Scientist: What surface does this minibinder cover on its target, an SH2 domain-containing protein from Euteleostomi? Here are the sequences.

Target: KCRKDPPSLRWYHGAISRTDAESLLRLCKEASYLVRNSETSKNDFSLSLKSSQGFMHMKLSRTKDSKYILGQNSCLFDSVPEIIHFYSSRKLPIKGAEHMSLLYPVAIRTL

Starting binder: SEEDDGEEYFAIPSRDSNGNFIATLGTIRNGVAAVEAEFSFPPDLRRAFLRFLRRLPSEFRFYFRPQ

A model of the two together, with the target as the first chain:
Amino acid sequence: KCRKDPPSLRWYHGAISRTDAESLLRLCKEASYLVRNSETSKNDFSLSLKSSQGFMHMKLSRTKDSKYILGQNSCLFDSVPEIIHFYSSRKLPIKGAEHMSLLYPVAIRTL
Amino acid sequence: SEEDDGEEYFAIPSRDSNGNFIATLGTIRNGVAAVEAEFSFPPDLRRAFLRFLRRLPSEFRFYFRPQ
């Protein structure tokens, strides 16, 4: 059986825009998420999430020491996948959004 | 002024070109603002957007777009 394909890094959607991410997430249940490139910074990413009342887009930044941070106050991580894994079971490190959850990765489609 | 170099939080309510209500949240450190997150609410959910703003932690200072 392939009933347990490992959750690949297919939640990374690359160069899609904020509005494209929202169009995809609108079709998904609350707590669905994806990662995309930042539209304004070529070395940064954005974590986009379906909330109960709308959408949330969080900044994923690369630090000068080649570490990654979610928002301004998270731990430092070696990679974006580590951030996703760490916060899939913990409160988000963004004041005002701690109750949001990363539960359901939105995979890019391979056709 | 040295005691005022701590981390502060800001919230900027706005609208995008599609009429969505946007709350831009971030921090201010040493006078430098950095965006952390952006919430987007569909145009027909104005009341939910206002409720979200009212329920933000008290540490958030609201700033509004200038004219």

Colleague: It covers an exposed strand, the loops around it and part of a helix. The third strand of the 67-residue binder pairs with that target strand through backbone hydrogen bonds. Every structure and effect on binding described here comes from a computed assessment of the interface, with no experiment behind it.

Scientist: Let's compare each candidate with the best design so far, the incumbent. What happens with S40T in the binder's third strand and P42T in the following loop?

Colleague: The pair is predicted to be harmful. Ser40 hydrogen-bonds to target Glu22 and pairs with the backbone of target Phe55, while Pro42 grazes target Gln53 and Gly54. The candidate cannot be placed reliably, so its contacts are unknown, and neither replacement can be singled out.

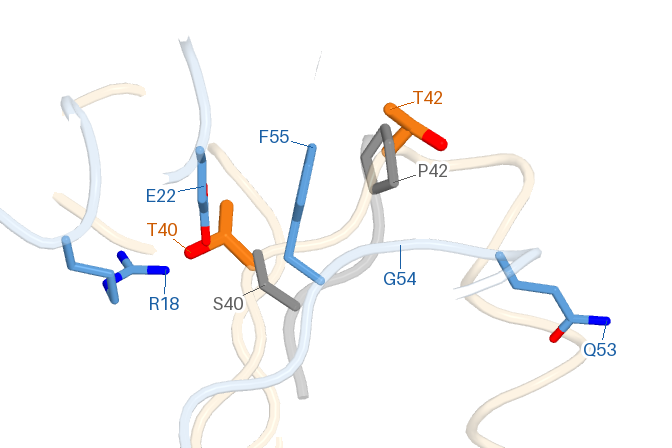
S40T and P42T overlaid on the earlier pose, with old side chains gray, new ones orange, and target Arg18, Glu22, Gln53, Gly54 and Phe55 blue. In every panel, a dashed line is a polar contact in that particular model; the text counts only contacts that most of the models share.

Scientist: What about R29G in the second strand with A34S in the third?

Colleague: Predicted binding is about the same, and the incumbent stays. Arg29 hydrogen-bonds to target Asn73, and Ala34 rests against target Gln72. The candidate's placement is uncertain, though, so this is weak evidence that those contacts are dispensable.

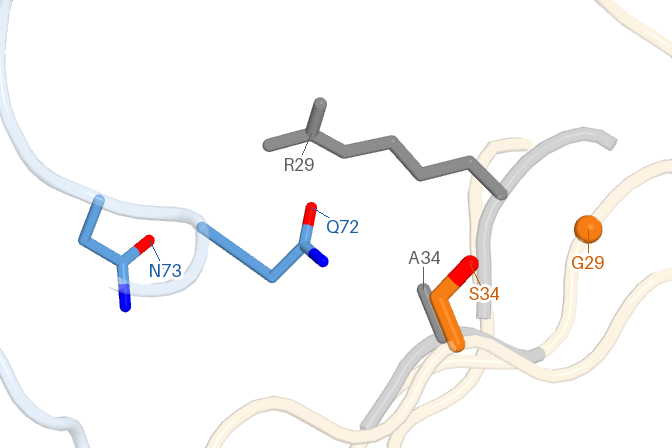
R29G and A34S with target Gln72 and Asn73.

Scientist: And F39A, in the third strand?

Colleague: The modelled interface improves greatly, and this becomes the incumbent. Phe39 lies against target Met56, Ala97 and Met100, whereas alanine keeps only Met56. Binder Leu25 and Phe52 now reach that methionine too, and binder Glu36 takes over from Ala37 against target Ile94, although some packing on target Lys95 and Gly96 goes. Removing the bulky ring may let the surrounding side chains settle closer.

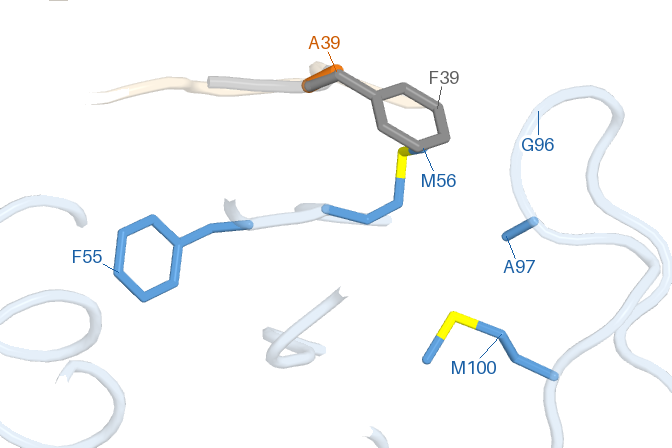
F39A with target Phe55, Met56, Gly96, Ala97 and Met100.

Scientist: How does L45K fare, in the loop after that strand?

Colleague: It is predicted to boost binding, and it is carried forward with F39A. Leucine sits against target Gln53, while lysine only brushes it, and binder Leu25 loses its contact with target Met56. A charged side chain may suit a position near solvent, but the contacts don't explain the gain.

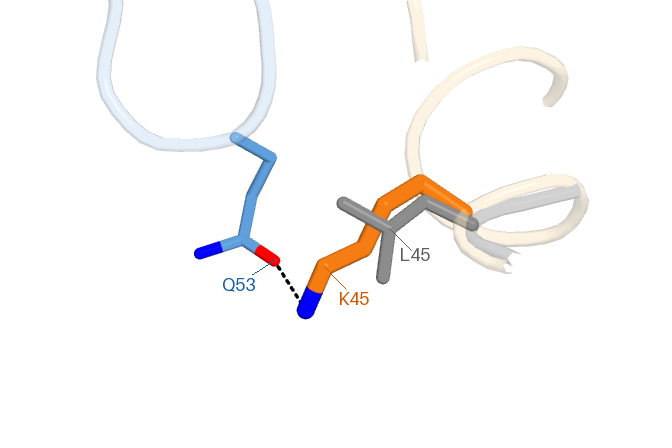
L45K with target Gln53.

Scientist: What does A48R do in the binder's helix?

Colleague: It brings a large predicted loss. Alanine and arginine both contact target Gln53, but binder Phe52 comes away from target Gly96. The long arginine may need more room than this spot offers, disturbing how the helix sits.

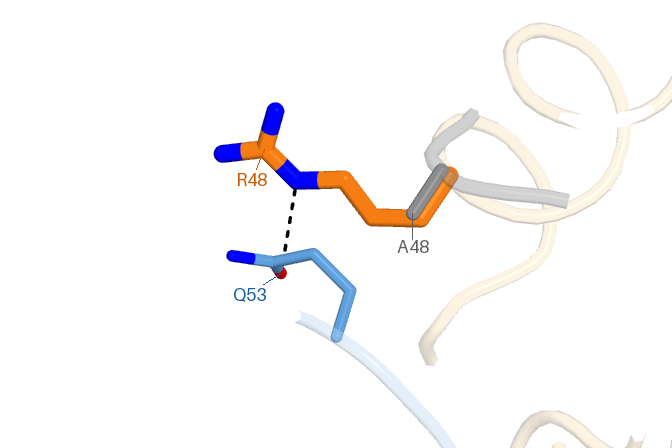
A48R with target Gln53.

Scientist: And F52Y, a turn further along?

Colleague: That is predicted to be harmless, with no clear benefit, so Phe52 stays. Both rings lie against target Met56 and Gly96, and tyrosine adds a hydrogen bond to the Gly96 backbone. That bond may only repay the cost of taking the hydroxyl out of water.

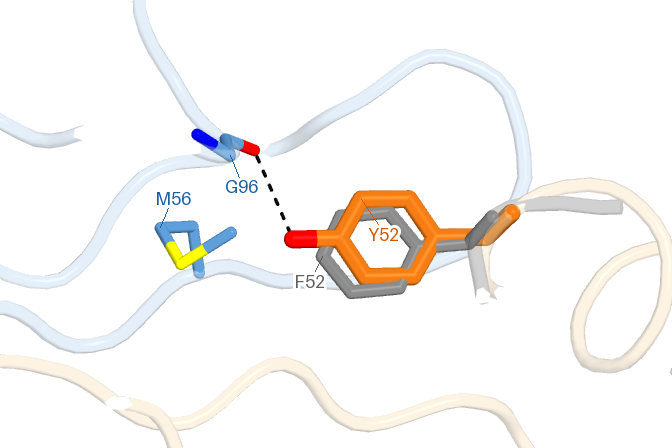
F52Y with target Met56 and Gly96.

Scientist: Back in the third strand, what comes of A39Y?

Colleague: The modelled interface deteriorates sharply. Tyrosine keeps alanine's contact with target Met56 and adds target Ile94. However, binder Tyr9 and Arg29 lose their hydrogen bonds to target Asn73, and binder Glu36 loses its bond to the backbone of target Gln72. With phenylalanine also far behind alanine, an aromatic ring here seems too bulky for the rest of the interface to fit well.

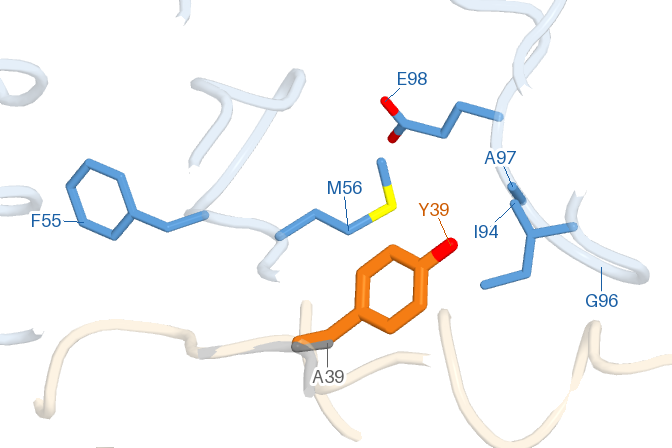
A39Y with target Phe55, Met56, Ile94, Gly96, Ala97 and Glu98.

Scientist: What about T27H, in the second strand?

Colleague: This candidate is predicted to bind far worse. Thr27 nestles against target Gln72, and threonine's branched shape generally favors strands. Histidine might fit that space poorly, but without a dependable model of the complex its contacts are unknown.

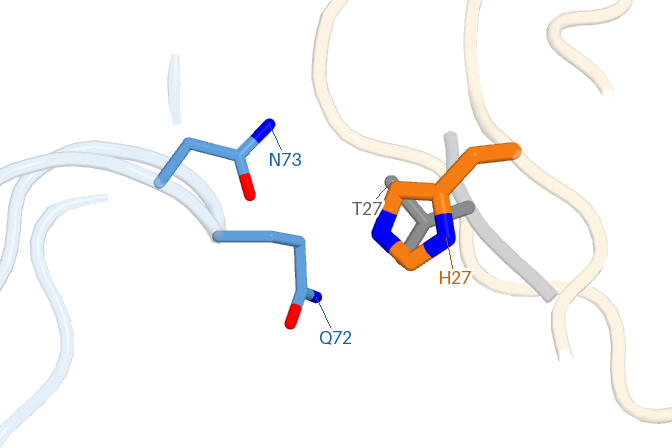
T27H with target Gln72 and Asn73.

Scientist: How does Y9E do, in the first strand?

Colleague: It is predicted to be very harmful. Tyr9 hydrogen-bonds to target Asn73 and lies along target Lys95. Glutamate trades those contacts for a salt bridge to the lysine, while binder Arg29 loses its bond to target Asn73 and binder Glu38 its salt bridge to target Arg18. Matching the lysine's charge apparently cannot replace the ring's packing and reach.

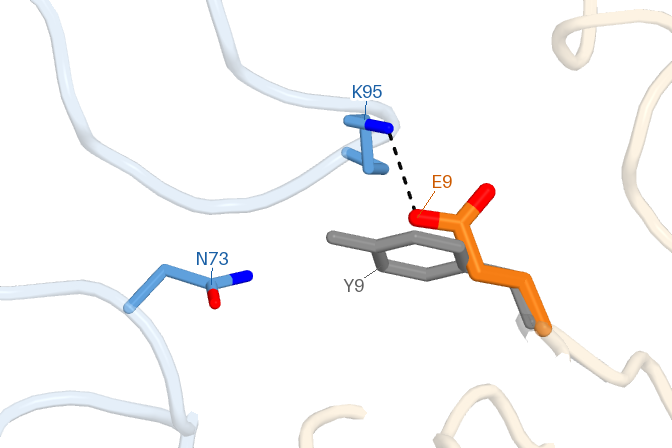
Y9E with target Asn73 and Lys95.

Scientist: Suppose I28T in the second strand comes with K45L in the loop.

Colleague: The predicted loss is large. Neither isoleucine nor threonine at 28 keeps a contact with the target, and both residues at 45 only skim target Gln53. Binder Thr27, however, slips off target Gln72. Restoring leucine undoes an earlier gain, and I28T may add to the damage by unsettling its strand, though it is never seen alone.

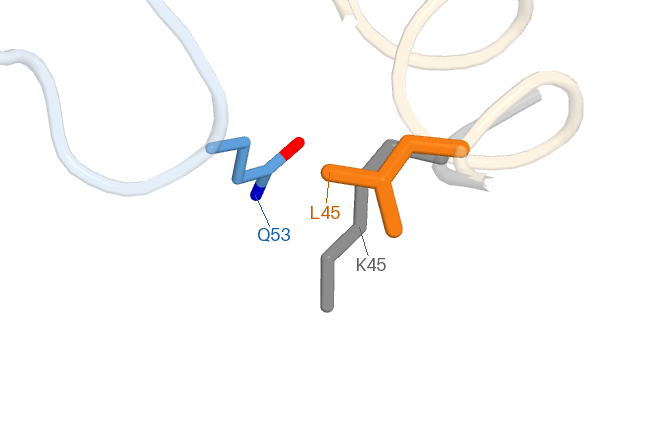
K45L with target Gln53.

Scientist: And N20R, early in the second strand?

Colleague: It is predicted to diminish binding. Asn20 lightly touches target Arg18 and Glu22. Arginine forms a salt bridge with Glu22, but binder Ser40 loses a hydrogen bond to target Arg18. An extra positive charge may upset this polar cluster more than the new bridge helps it.

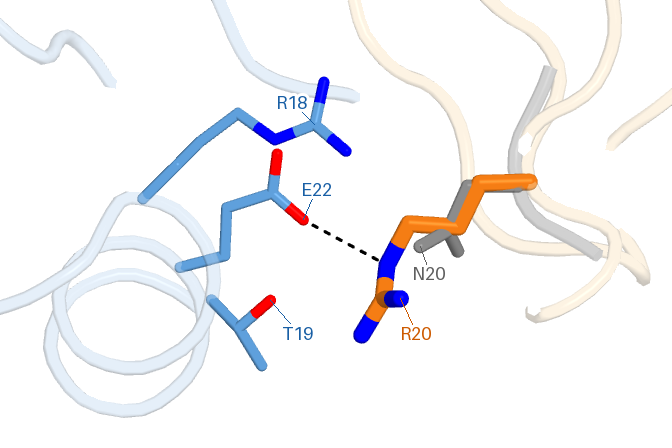
N20R with target Arg18, Thr19 and Glu22.

Scientist: What follows from D16G, in the first strand?

Colleague: The modelled interface deteriorates. Asp16 forms a salt bridge with target Arg18, whereas glycine makes no lasting contact, and binder Ser40 also lets go of that arginine. Binder Asn20 gains a hydrogen bond to target Glu22, and binder Ala34 meets target Gln72. Those gains seem too small to offset the lost bonds, or perhaps glycine's flexibility in a strand.

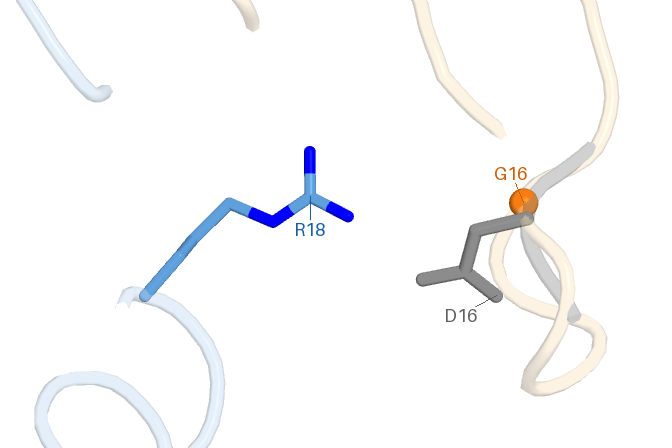
D16G with target Arg18.

Scientist: What about D16H at that position, together with P57R in the helix?

Colleague: The pair is predicted to be helpful, and both join F39A and L45K in the incumbent. His16 gives up the bridge to target Arg18 and just grazes target Thr19. Pro57 brushes target Lys95 and Glu98, while Arg57 has no consistent partner. Elsewhere, binder Asn20, Leu25 and Ala34 gain contacts with target Glu22, Met56 and Gln72 respectively, while binder Tyr9 and Ala39 lose theirs with target Asn73 and Met56.

The benefit looks indirect. Histidine suits a strand better than glycine does, and removing proline may relax the helix, but neither replacement can take the credit alone.

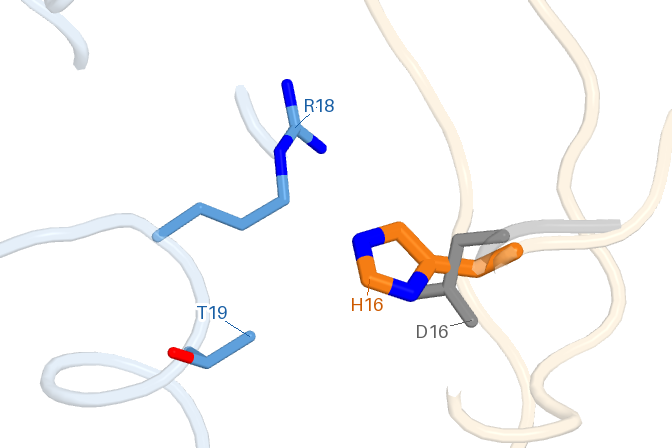
D16H with target Arg18 and Thr19.

Scientist: How does F62Q fare, in the loop after the helix?

Colleague: Predicted binding falls steeply. Phe62 rests on target Lys95, and glutamine holds no contact in its place. Binder Arg55 also loses its salt bridge to target Glu98, although binder Ala39 regains target Met56. Lysine has a long hydrocarbon stem, which a ring probably covers better than a polar amide does.

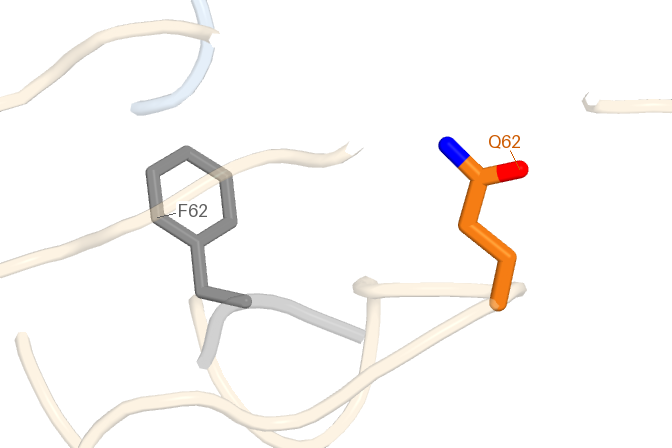
F62Q, with the old binder overlaid on the new pose and no target residue near enough to draw.

Scientist: And F41S in the third strand with R55N in the helix?

Colleague: Together they are predicted to be very harmful. Phe41 covers target Gln53 and Gly54, Arg55 pairs with target Glu98, and neither smaller residue maintains a contact. The binder shifts, with its Leu25, Phe60 and Phe62 leaving target Met56, Glu98 and Lys95 respectively. Either original residue, or both, may help hold it in position.

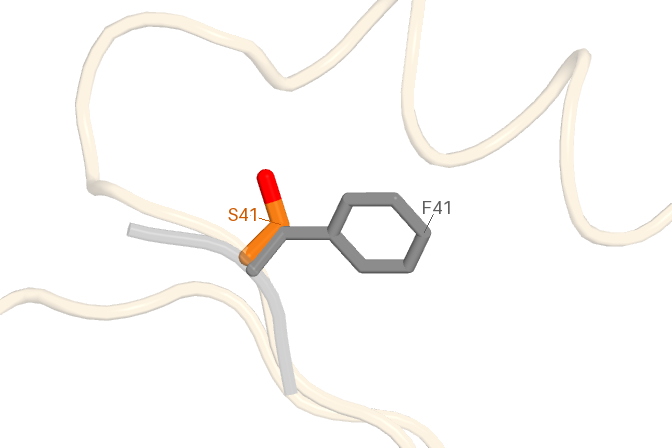
F41S, with the old binder superimposed on the new pose and no target residue within drawing range.

Scientist: What does E38D do, in the third strand?

Colleague: It gives a large predicted loss. Glu38 pairs with the backbone of target His57 while its side chain reaches target Arg18. Aspartate keeps the charge but is a carbon shorter and less suited to strands, so it may struggle to do both jobs. That remains tentative, because the candidate has no trustworthy placement.

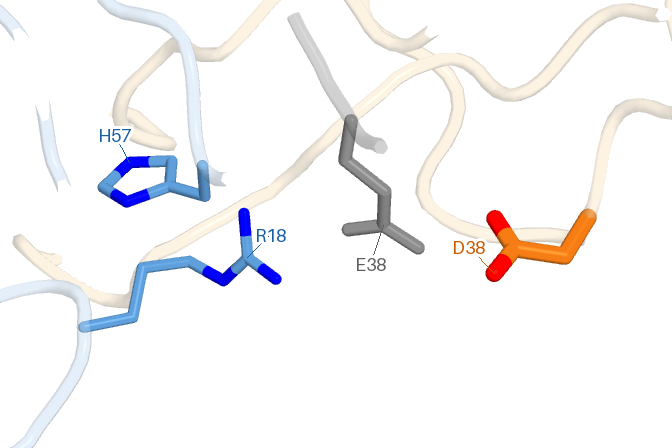
E38D overlaid on the earlier pose, with target Arg18 and His57.

Scientist: What about F60A, in the helix?

Colleague: The candidate is predicted to bind worse. Phe60 lies against target Lys95 and Glu98, and alanine holds neither. Binder Ala39 regains target Met56, but binder Arg55 and Phe62 lose their contacts with Glu98 and Lys95, suggesting that the ring also supports its neighbors on this target loop.

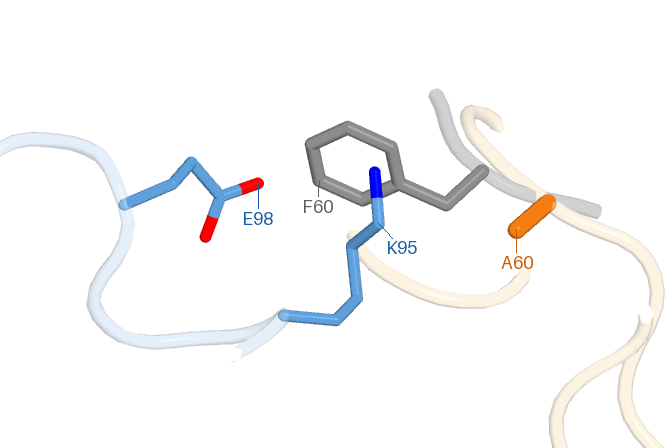
F60A with target Lys95 and Glu98.

Scientist: And T27I in the second strand with L56F in the helix?

Colleague: That combination is predicted to diminish binding. Isoleucine keeps threonine's contact with target Gln72, and Phe56 presses on target Lys95, which leucine only skims. Hydrogen bonds appear from binder Tyr9 to target Asn73 and from the binder's Arg55 backbone to target Lys95. Yet binder Phe41 and Pro42 come off target Gly54 and Phe55. A closer fit on one side may cost the other, though the replacements' effects cannot be separated.

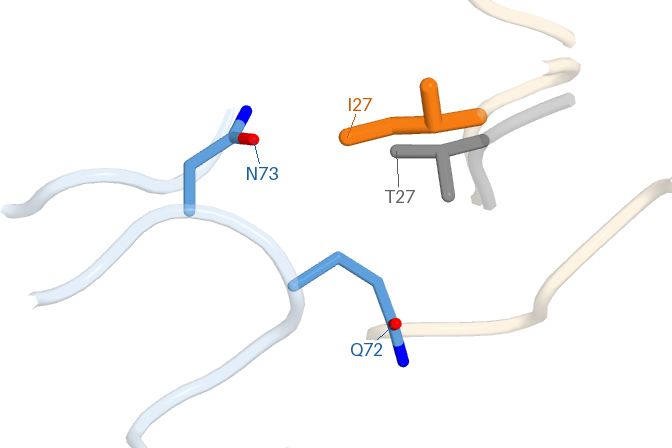
T27I with target Gln72 and Asn73.

Scientist: How does S40L do, in the third strand?

Colleague: The modelled interface deteriorates greatly. Leucine preserves the backbone pairing with target Phe55 but has no hydroxyl to bond with target Glu22. Binder Asn20 loses that glutamate too, and binder Phe41 and Pro42 leave target Gly54 and Phe55, though binder Ala39 regains target Met56. The site appears to favor a small polar residue. Even threonine comes with a predicted loss, although P42T clouds that comparison.

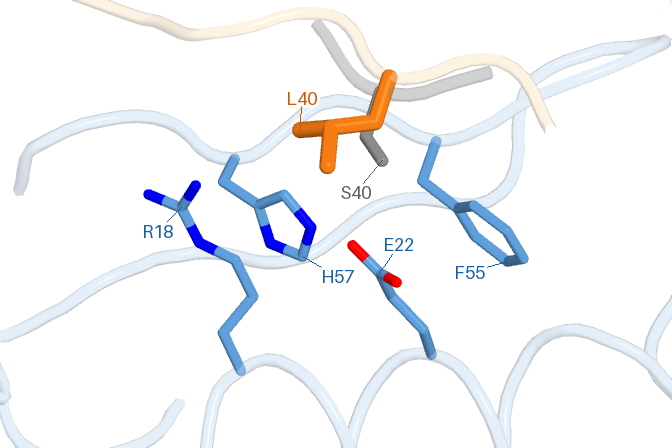
S40L with target Arg18, Glu22, Phe55 and His57.

Scientist: Which candidate is best overall?

Colleague: The one carrying D16H, F39A, L45K and P57R. It is predicted to bind far better than the starting design, and its interface is modelled with confidence.

Final binder: SEEDDGEEYFAIPSRHSNGNFIATLGTIRNGVAAVEAEASFPPDKRRAFLRFLRRLRSEFRFYFRPQ

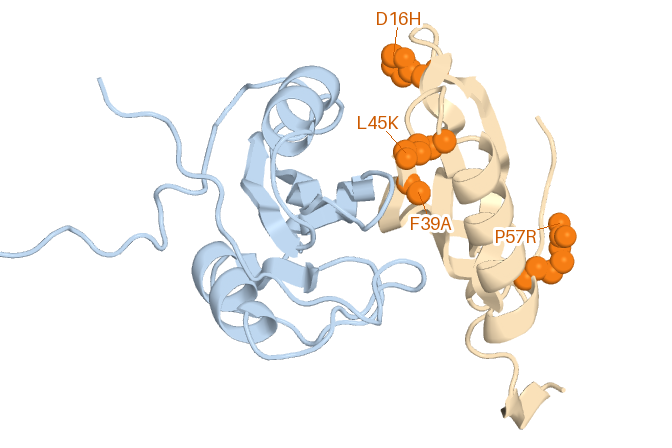
The whole final complex, with the target pale blue, the binder pale orange and side chains that differ from the start as orange spheres.

Scientist: So what does this target want from a binder?

Colleague: The predictions favor a binder strand whose Glu36, Glu38 and Ser40 pair with the backbone of target Lys59, His57 and Phe55. Along it, they favor an acid at 38 long enough to reach target Arg18, a small residue at 39 near target Met56, and a small hydroxyl-bearing one at 40 for target Glu22.

Around that strand, they favor aromatic rings at binder positions 9, 60 and 62 against target Lys95, threonine at 27 against target Gln72, and alanine at 48 and lysine at 45 near target Gln53. Either phenylalanine or tyrosine serves at 52. Support for binder Phe41 and Arg55, and for His16 and Arg57, comes only from paired replacements.

The predictions argue against aromatic bulk at 39, leucine at 40, arginine at 20 or 48, glycine at 16, and stripping the rings from around target Lys95. They also discourage adding a salt bridge or a larger side chain when it costs contacts elsewhere in the interface.